The target is the Holliday junction resolvase RuvX from a Bacillota bacterium.

Target sequence: MDEGRNINVIAIDPGTDKCGLAVLDGDGQVCLQEVVAAESAVQRVAEVAKRYAPAVLVVGDRTGSRRFLEVLSREGITQLVKKIEAVDEHLTSEEARRRYLERRRKRSLIYRLIPLGMQVPDRPYDDYVAVILAERYLRERAKRVQ

Starting binder sequence: GELEALAAFLRRFLPGLRAEMRQMDAEAAEYERGGPPRPDAPDPEQYERERAMHVAVERLFERLLREVERALA

The predicted pose of the binder on its target:
């Protein structure tokens, strides 16, 4: 029996320079989203796992995620979370870009004057990728409870 | 006409832009006191970049409105 509604979801999108990190509660509300330096990612995951316990850790399933999972295990992250699960990362970058640009447009009269198709991100949006990964996990979990 | 429509747009847009800049300043101050007021809030560097862009657009549109009003006089 999975009572996952009381368990937070930590998602990480590992990258070579930067990683996206997010925490969602069991209802899908975003508690934290940030872009972190790749060299600090494992330390930051550990801090977040302790702060938001109990939690599951979700990792994107792209190339290189196996190596990242090995580092997480070596650094003891498996002892801080309920489980670590890979989640499909297909098309997450396109969706994350769109979410960032729409959020910026909603807060800015100037960006509302520019057609969305002509706009480009002015910062990394890996934090939005992490949010999407966590949402995908929650959707898959909800299907299992059916 | 077209000039009157442009003046009407500028007169409506500029107070909204100023209100938006006040909101940005308030959010930046909140961020400085206790971190992001919401998970996706702009960081201080992004606030500064967007603020500078808002000032530049405000100055440009104020000049444009003055010229449009002069032409309509």
């Amino acid at each position: 029996m999975d009572e996952g509604r009381n368990i937070n979801v930590i998602a990480i999108d590992p990258g070579t320079d930067k990683c996206g990190l997010a925490v969602l509660d069991g209802d899908g509300q975003v508690c934290l989203q940030e872009v972190v330096a790749a060299e600090s990612a494992v330390q930051r995951v550990a801090e977040v796992a302790k702060r938001y316990a109990p939690a599951v850790l979700v990792v994107g399933d792209r190339t290189g995620s196996r190596r990242f999972l090995e580092v997480l295990s070596r650094e003891g992250i498996t002892q801080l979370v309920k489980k670590i699960e890979a989640v499909d990362e297909h098309l997450t970058s396109e969706e994350a870009r769109r979410r960032y640009l729409e959020r910026r447009r909603k807060r800015s009269l100037i960006y509302r004057l520019i057609p969305l198709g002509m706009q480009v991100p002015d910062r990394p949006y890996d934090d939005y990728v992490a949010v999407i990964l966590a949402e995908r996990y929650l959707r898959e979990r909800a299907k299992r409870v059916q | 006409g077209e000039l009157e429509a442009l003046a009407a747009f500028l007169r409506r847009f500029l107070p909204g832009l100023r209100a938006e800049m006040r909101q940005m300043d308030a959010e930046a101050a909140e961020y400085e006191r206790g971190g992001p007021p919401r998970p996706d809030a702009p960081d201080p560097e992004q606030y500064e970049r967007e603020r500078a862009m808002h000032v530049a657009v405000e100055r440009l549109f104020e000049r444009l409105l003055r010229e449009v009003e002069r032409a309509l006089a």

All structures and binding outcomes here come from computed models of the complex, not from measurements.

## Variant 1

Problem: Might swapping Pro39Ala and Met53Gln into the starting binder be expected to weaken binding?

Solution: Yes, far poorer binding is expected. Pro39, in the binder's loop, rests against target Val30, Cys31 and Leu32, while Met53, in its second helix, meets target Ile110 and Tyr111. The variant cannot be placed reliably on the target. Either the smaller alanine or the polar glutamine could weaken nonpolar contact. The starting binder remains the working design.

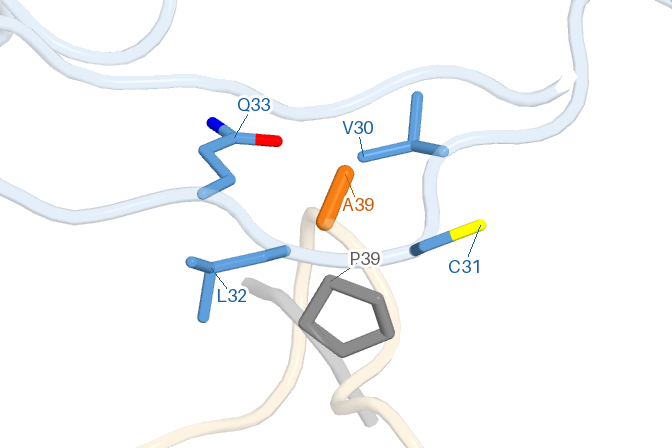
Pro39Ala beside target Val30, Cys31, Leu32 and Gln33, with the old side chain gray, the new one orange and target residues blue. Each close-up shows one of several predicted models, with close polar atoms joined by dashes; only those that persist from model to model count as bonds in the text.

## Variant 2

Problem: Is Glu50Tyr harmful or helpful to the complex?

Solution: Harmful, by prediction. Glu50, in the second helix, forms a salt bridge with target Arg107, though it also lies near the like-charged target Asp122. Tyrosine hydrogen-bonds to target Tyr100 and Asp122 and touches Arg104, but gives up the bridge, and binder Phe9 loses target Leu113. The new contacts apparently do not repay these losses, and Glu50 stays.

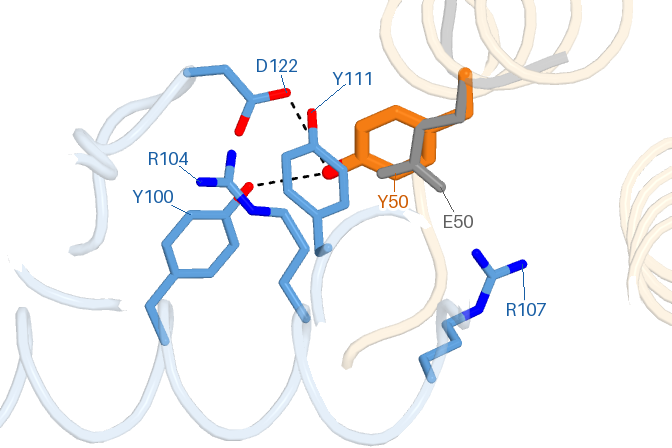
Glu50Tyr among target Tyr100, Arg104, Arg107, Tyr111 and Asp122.

## Variant 3

Problem: Does a variant with Asp40Lys and Pro42Asp lose affinity?

Solution: Yes, a large loss is predicted, with no dependable binding arrangement. In the binder's loop, Asp40 pairs with target Arg103, hydrogen-bonds to Tyr128 and touches Gln33, while Pro42 leans on target Arg107. Lysine would bring positive charge toward Arg103, a plausible penalty, but the proline swap may contribute too. Neither is kept.

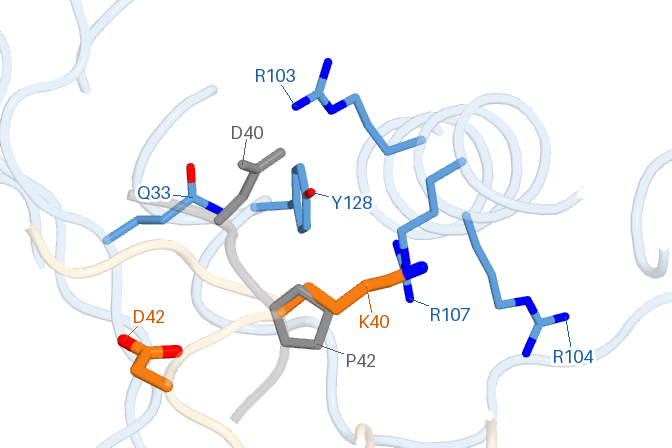
Asp40Lys and Pro42Asp laid onto the earlier design's pose, near target Gln33, Arg103, Arg107 and Tyr128.

## Variant 4

Problem: If Glu2Arg and Glu48Ala are introduced, does binding go down?

Solution: No, predicted binding goes up. Position 2 is in the binder's first helix and position 48 in its second, and neither holds a steady target contact before or after. Contacts therefore do not explain the gain. A change in overall charge or helix stability is conceivable, and neither swap can be credited alone. Both enter the working design.

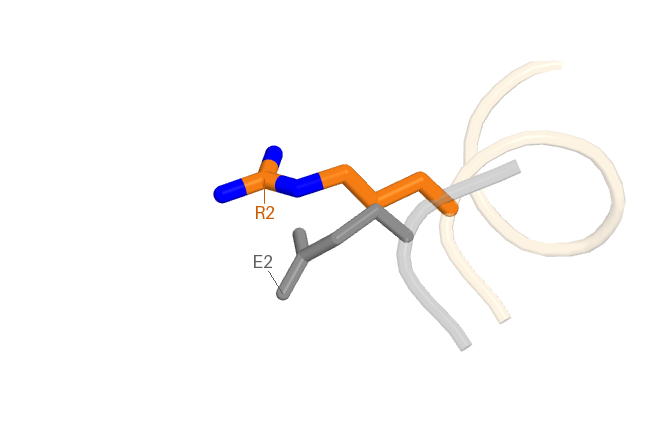
Glu2Arg, with no target residue close enough to be drawn.

## Variant 5

Problem: Is there any binding benefit from Arg38Ala with Pro39Tyr?

Solution: None; the pair is a predicted liability. Alanine removes a positive loop charge from beside target Arg103 and Arg107, which ought to ease repulsion. Tyr39, however, retains only target Val30 and Gln33, losing Cys31 and Leu32. Salt bridges also shift: binder Arg49 and Glu50 lose theirs, while binder Glu27 gains target Arg107 and binder Asp40 gains target Arg123. A disturbed loop fit may outweigh any relief. The working design is unchanged.

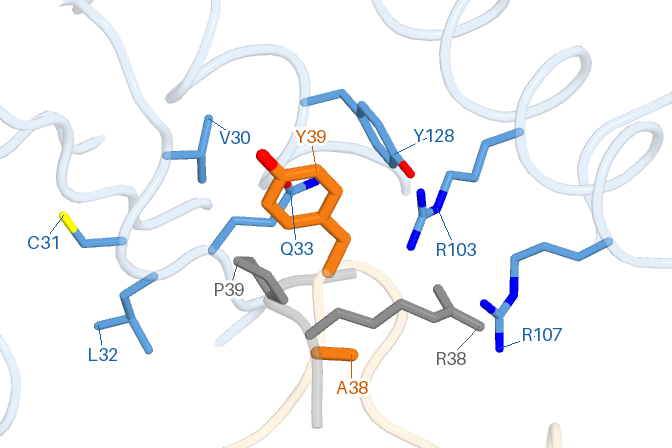
Pro39Tyr and Arg38Ala near target Val30, Cys31, Leu32, Gln33, Arg103 and Arg107.

## Variant 6

Problem: Might the variant with Phe13Tyr and Asp40Ser be expected to bind more poorly?

Solution: Yes, it should bind far more poorly, and its position on the target is uncertain. Phe13, in the first helix, lies against target Leu109 and Leu113, a greasy setting for an added hydroxyl. Serine at 40 lacks the charge to pair with target Arg103. Either could be responsible, and both are dropped.

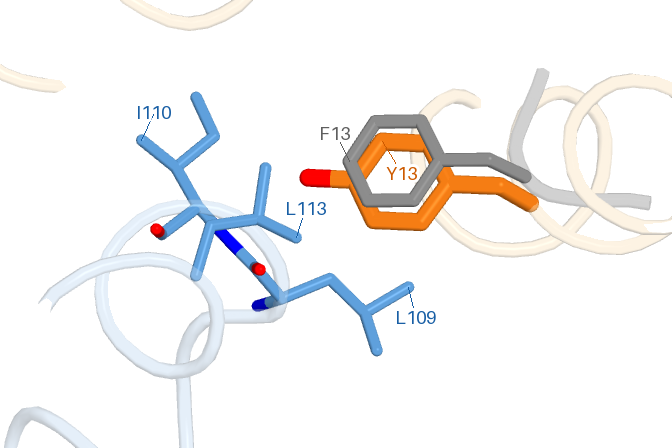
Phe13Tyr beside target Leu109, Ile110 and Leu113.

## Variant 7

Problem: Does His54Tyr help or harm the complex?

Solution: It is predicted to harm it. His54, in the second helix, touches target Ile110. Tyrosine keeps that contact and adds a hydrogen bond to target Ser108. Elsewhere, binder Glu27 gains a salt bridge to target Arg107, but binder Arg49 and Glu50 lose theirs to target Asp122 and Arg107. The larger ring may shift the helix at its neighbours' expense, so His54 is retained.

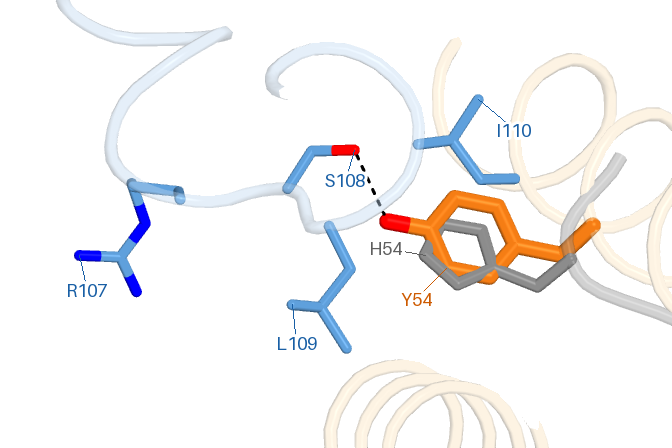
His54Tyr near target Arg107, Ser108, Leu109 and Ile110.

## Variant 8

Problem: Is affinity lost with Glu20Gln and Met53Arg?

Solution: Yes, modelled affinity falls. Glu20, in the first helix, touches target Ser108 and Leu109 and hydrogen-bonds to the Leu109 backbone. Glutamine preserves this and also reaches the target Arg107 backbone. Arg53 trades methionine's nonpolar contacts with target Ile110 and Tyr111 for a hydrogen bond to Tyr111 and a salt bridge to Asp122. Meanwhile binder Arg49 loses target Asp122, and binder Leu17 loses target Ile110. Arg53 may simply displace Arg49, though the swaps cannot be separated. Neither is adopted.

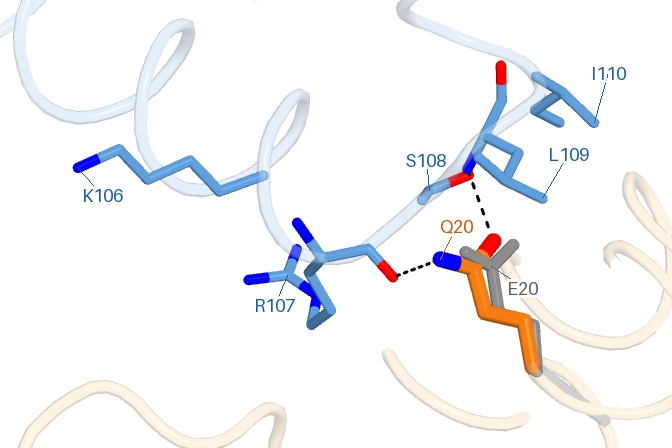
Glu20Gln beside the target stretch from Lys106 to Ile110.

## Variant 9

Problem: With Glu20Ile and Gln46Glu in place, does binding drop?

Solution: Yes, it drops sharply in the prediction, which finds no convincing placement. Isoleucine's side chain cannot hydrogen-bond to the target Leu109 backbone. Gln46, in the second helix, hydrogen-bonds to target Tyr100 and Arg123; glutamate might suit that arginine, but would also bring negative charge near target Asp122. The blame cannot be divided, and the working design stands.

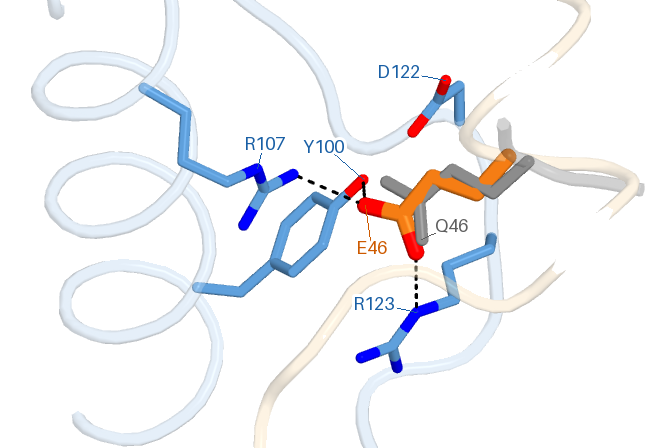
Gln46Glu near target Tyr100, Arg107, Asp122 and Arg123.

## Variant 10

Problem: Does Glu20Val bring any binding benefit?

Solution: None; it is predicted to be a severe liability. Valine still touches target Leu109 but loses the backbone hydrogen bond and the contact with target Ser108. Binder His54 picks up a hydrogen bond to that serine, while binder Arg49 loses its bridge to target Asp122. This lone swap suggests that position 20 needs reach and a polar tip, although valine's poor fit in helices may also matter. Glu20 stays.

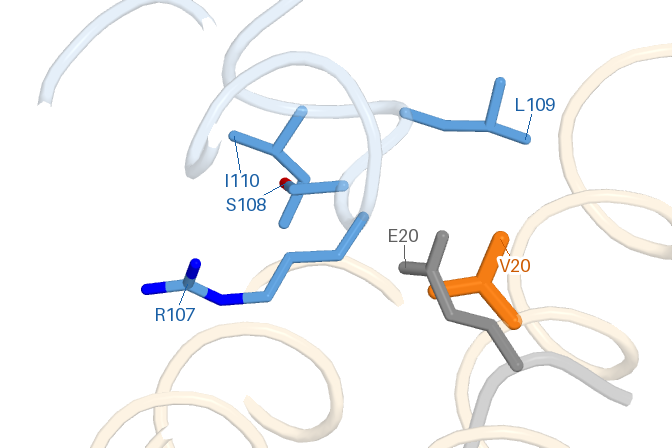
Glu20Val beside target Arg107, Ser108, Leu109 and Ile110.

## Variant 11

Problem: Should poorer binding be expected from Glu20Ala with Phe61Gln?

Solution: Yes, much poorer binding is expected, and the model settles on no trustworthy complex. Alanine suits a helix but, like valine, cannot make glutamate's hydrogen bond to target Leu109. Phe61, in the second helix, covers target Leu113, and glutamine replaces that nonpolar ring with an amide. Both losses are plausible causes, and neither swap is carried forward.

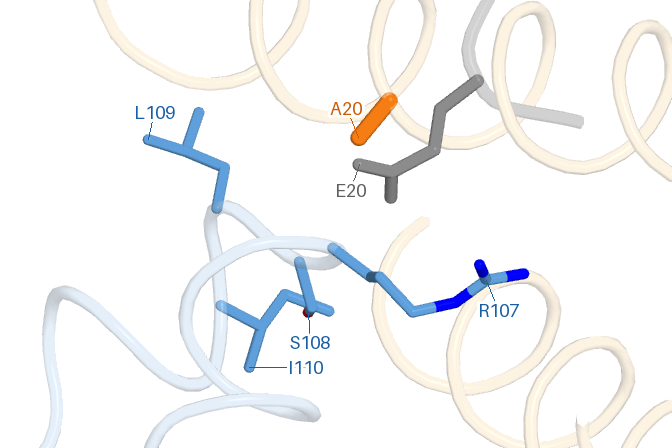
Glu20Ala near target Arg107, Ser108, Leu109 and Ile110.

## Variant 12

Problem: Is Arg38Tyr harmful or helpful to the complex?

Solution: Helpful, by a large predicted margin. Arg38 holds a positive charge in the binder's loop close to target Arg103 and Arg107. Neutral tyrosine only grazes them, and binder Asp40 now nestles against target Tyr128 as well as hydrogen-bonding to it. Relief of repulsion is the likely reason. Arg38Ala also removed the charge, but Pro39Tyr may have masked any benefit there. Arg38Tyr joins the working design.

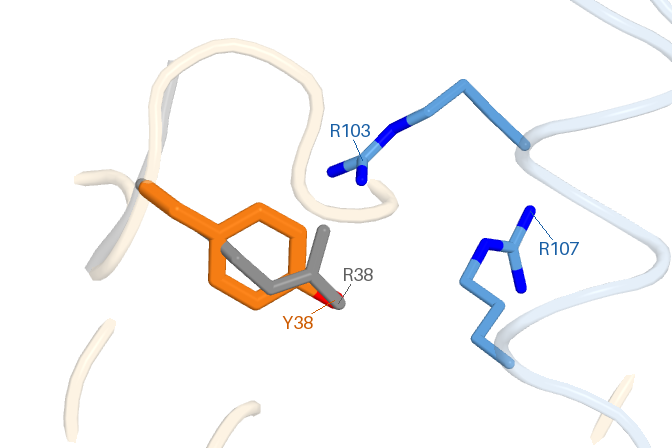
Arg38Tyr beside target Arg103 and Arg107.

## Variant 13

Problem: Does the variant with Asp40Glu and Arg49Tyr lose affinity?

Solution: Yes, computed affinity falls steeply. The longer Glu40 keeps the salt bridge to target Arg103 and the contact with Gln33, but loses Tyr128. Arg49, in the second helix, pairs with target Asp122 and hydrogen-bonds to its backbone, whereas tyrosine merely brushes target Tyr111 and Asp122. Length may matter at 40 and charge at 49, though neither is tested alone. Both swaps are discarded.

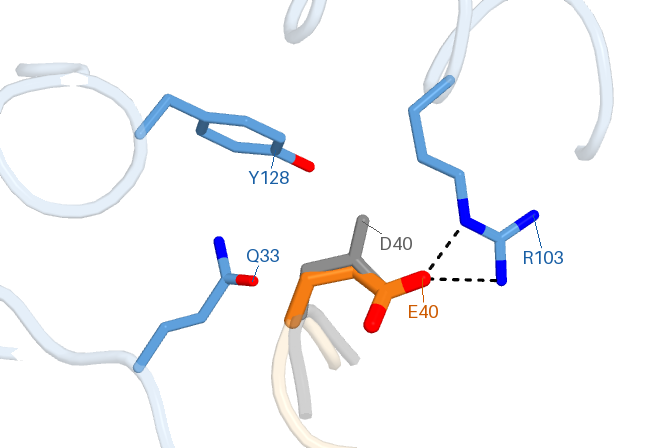
Asp40Glu near target Gln33, Arg103 and Tyr128.

## Variant 14

Problem: If Phe61Tyr is introduced, does binding go down?

Solution: Yes, predicted binding falls a long way, leaving no reliable view of the complex. The swap adds only a hydroxyl to the ring that meets target Leu113. Burying that group without a partner could be costly, at the interface or within the binder. This reading also fits the result with polar Phe61Gln. Phe61 remains.

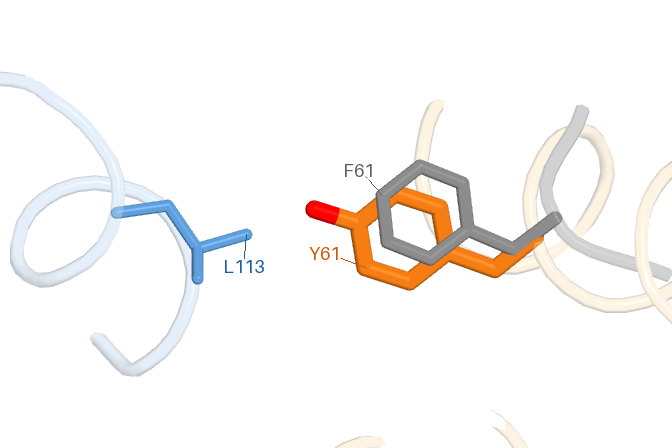
Phe61Tyr laid onto the earlier design's pose, beside target Leu113.

## Variant 15

Problem: Is there a binding benefit from Pro39Met?

Solution: No, a heavy penalty is predicted. Methionine touches target Val30 and Gln33 but loses Cys31 and Leu32, as tyrosine did. Binder Asp40 slips from target Gln33 and Tyr128 toward Arg107, and binder Pro42 loses that arginine. Proline's compact, rigid ring probably both fits this patch and shapes the loop for its neighbours. The working design keeps it.

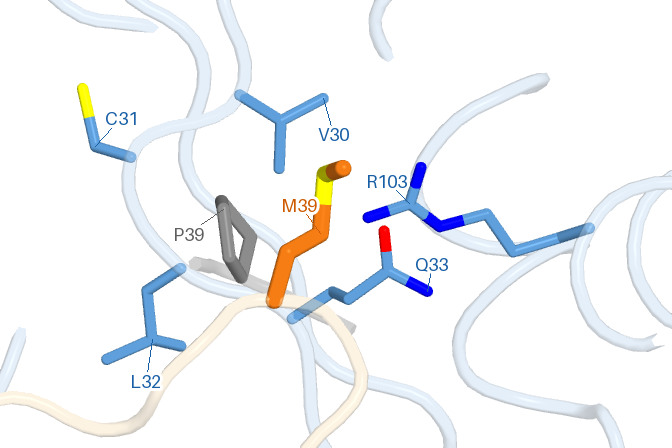
Pro39Met beside target Val30, Cys31, Leu32, Gln33 and Arg103.

## Variant 16

Problem: Might Phe13Val with Tyr38Trp be expected to bind more poorly?

Solution: Yes, binding should be much weaker. Valine loses phenylalanine's contacts with target Leu109 and Leu113, although binder Leu17 now reaches Leu109. Trp38, like tyrosine, only skims target Arg103 and Arg107, and binder Pro39 loses target Cys31. The missing ring at 13 is the more obvious suspect, but tryptophan is not cleared. Neither is kept.

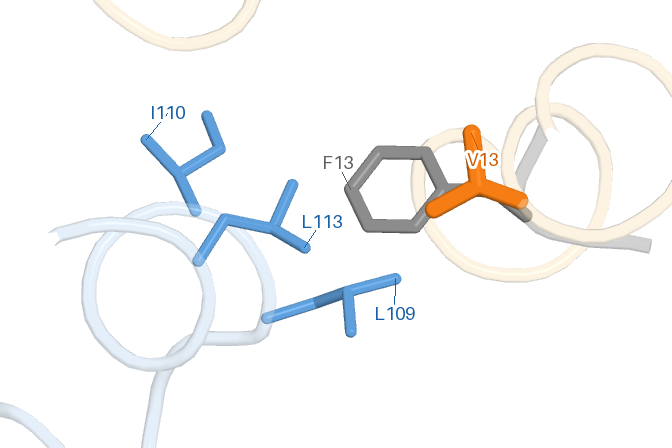
Phe13Val near target Leu109, Ile110 and Leu113.

## Variant 17

Problem: Do Pro39Leu and Val57Leu together harm or help the complex?

Solution: They are predicted to harm it greatly, and no credible docking emerges. Leucine at 39 gives up the ring that sits against target Val30, Cys31 and Leu32. Val57, in the second helix, meets target Ile110, where a longer side chain might crowd. Since Pro39Met is costly alone, this pair says little about position 57. The working design is unchanged.

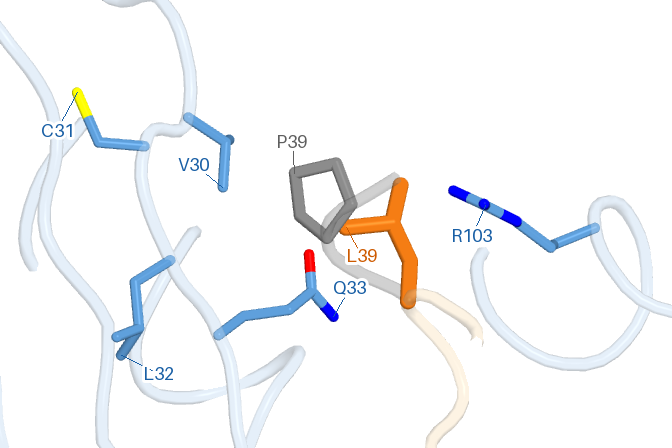
Pro39Leu beside target Val30, Cys31, Leu32, Gln33 and Arg103.

## Variant 18

Problem: Does affinity fall with Pro42Val and Arg49Leu?

Solution: Yes, a large fall is predicted. Neither new residue holds a steady target contact, so proline's contact with target Arg107 and arginine's bonds to target Asp122 disappear. Binder Pro39 also leaves target Val30, Cys31 and Leu32 for Arg103. New salt bridges from binder Glu27 and Asp40 apparently cannot compensate for a displaced loop and a lost charge pair. Both swaps are set aside.

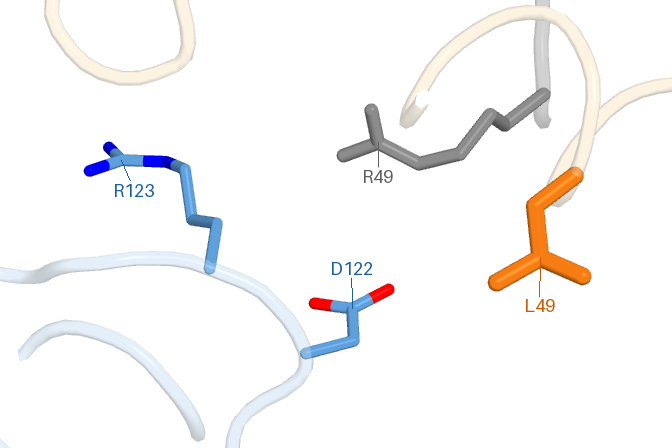
Arg49Leu near target Asp122 and Arg123.

## What the target wants

The best design is variant 12, which carries Glu2Arg, Arg38Tyr and Glu48Ala. It has a confidently modelled interface and is predicted to bind far better than the starting binder.

Final binder sequence: GRLEALAAFLRRFLPGLRAEMRQMDAEAAEYERGGPPYPDAPDPEQYARERAMHVAVERLFERLLREVERALA

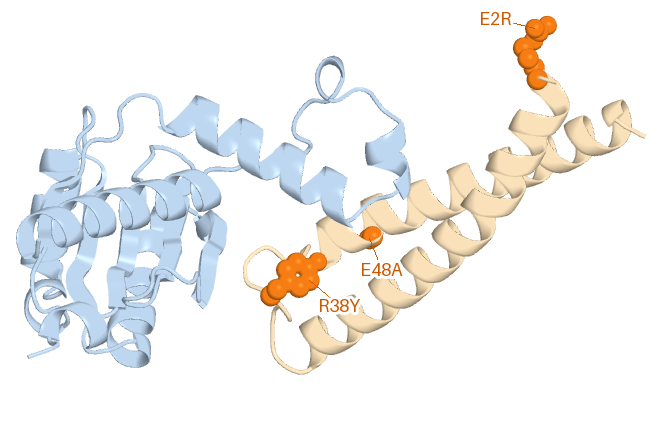
The whole final complex, with the target pale blue, the binder pale orange and the side chains that differ from the start as orange spheres.

The predictions favor a largely nonpolar face against target Leu109, Ile110, Tyr111 and Leu113, supplied by binder Phe9, Phe13, Leu17, Met53, His54, Val57 and Phe61. Beside it, they favor a long polar side chain such as Glu20 to reach the target Leu109 backbone.

In the binder's loop, they favor a neutral residue at 38, with tyrosine the supported choice, and proline at 39 against target Val30, Cys31 and Leu32. Asp40 serves target Arg103 and Tyr128, and Pro42 meets target Arg107. Along the second helix, binder Gln46 hydrogen-bonds to target Tyr100 and Arg123, while binder Arg49 and Glu50 pair with target Asp122 and Arg107.

Single swaps give the firmest evidence, at positions 20, 38, 39, 50, 54 and 61; the other preferences rest on paired swaps or contacts alone. Overall, the predictions favor avoiding positive charge near target Arg103 and Arg107, polar groups against target Leu113, replacements for binder Pro39, and new hydrogen bonds that come at the cost of existing salt bridges.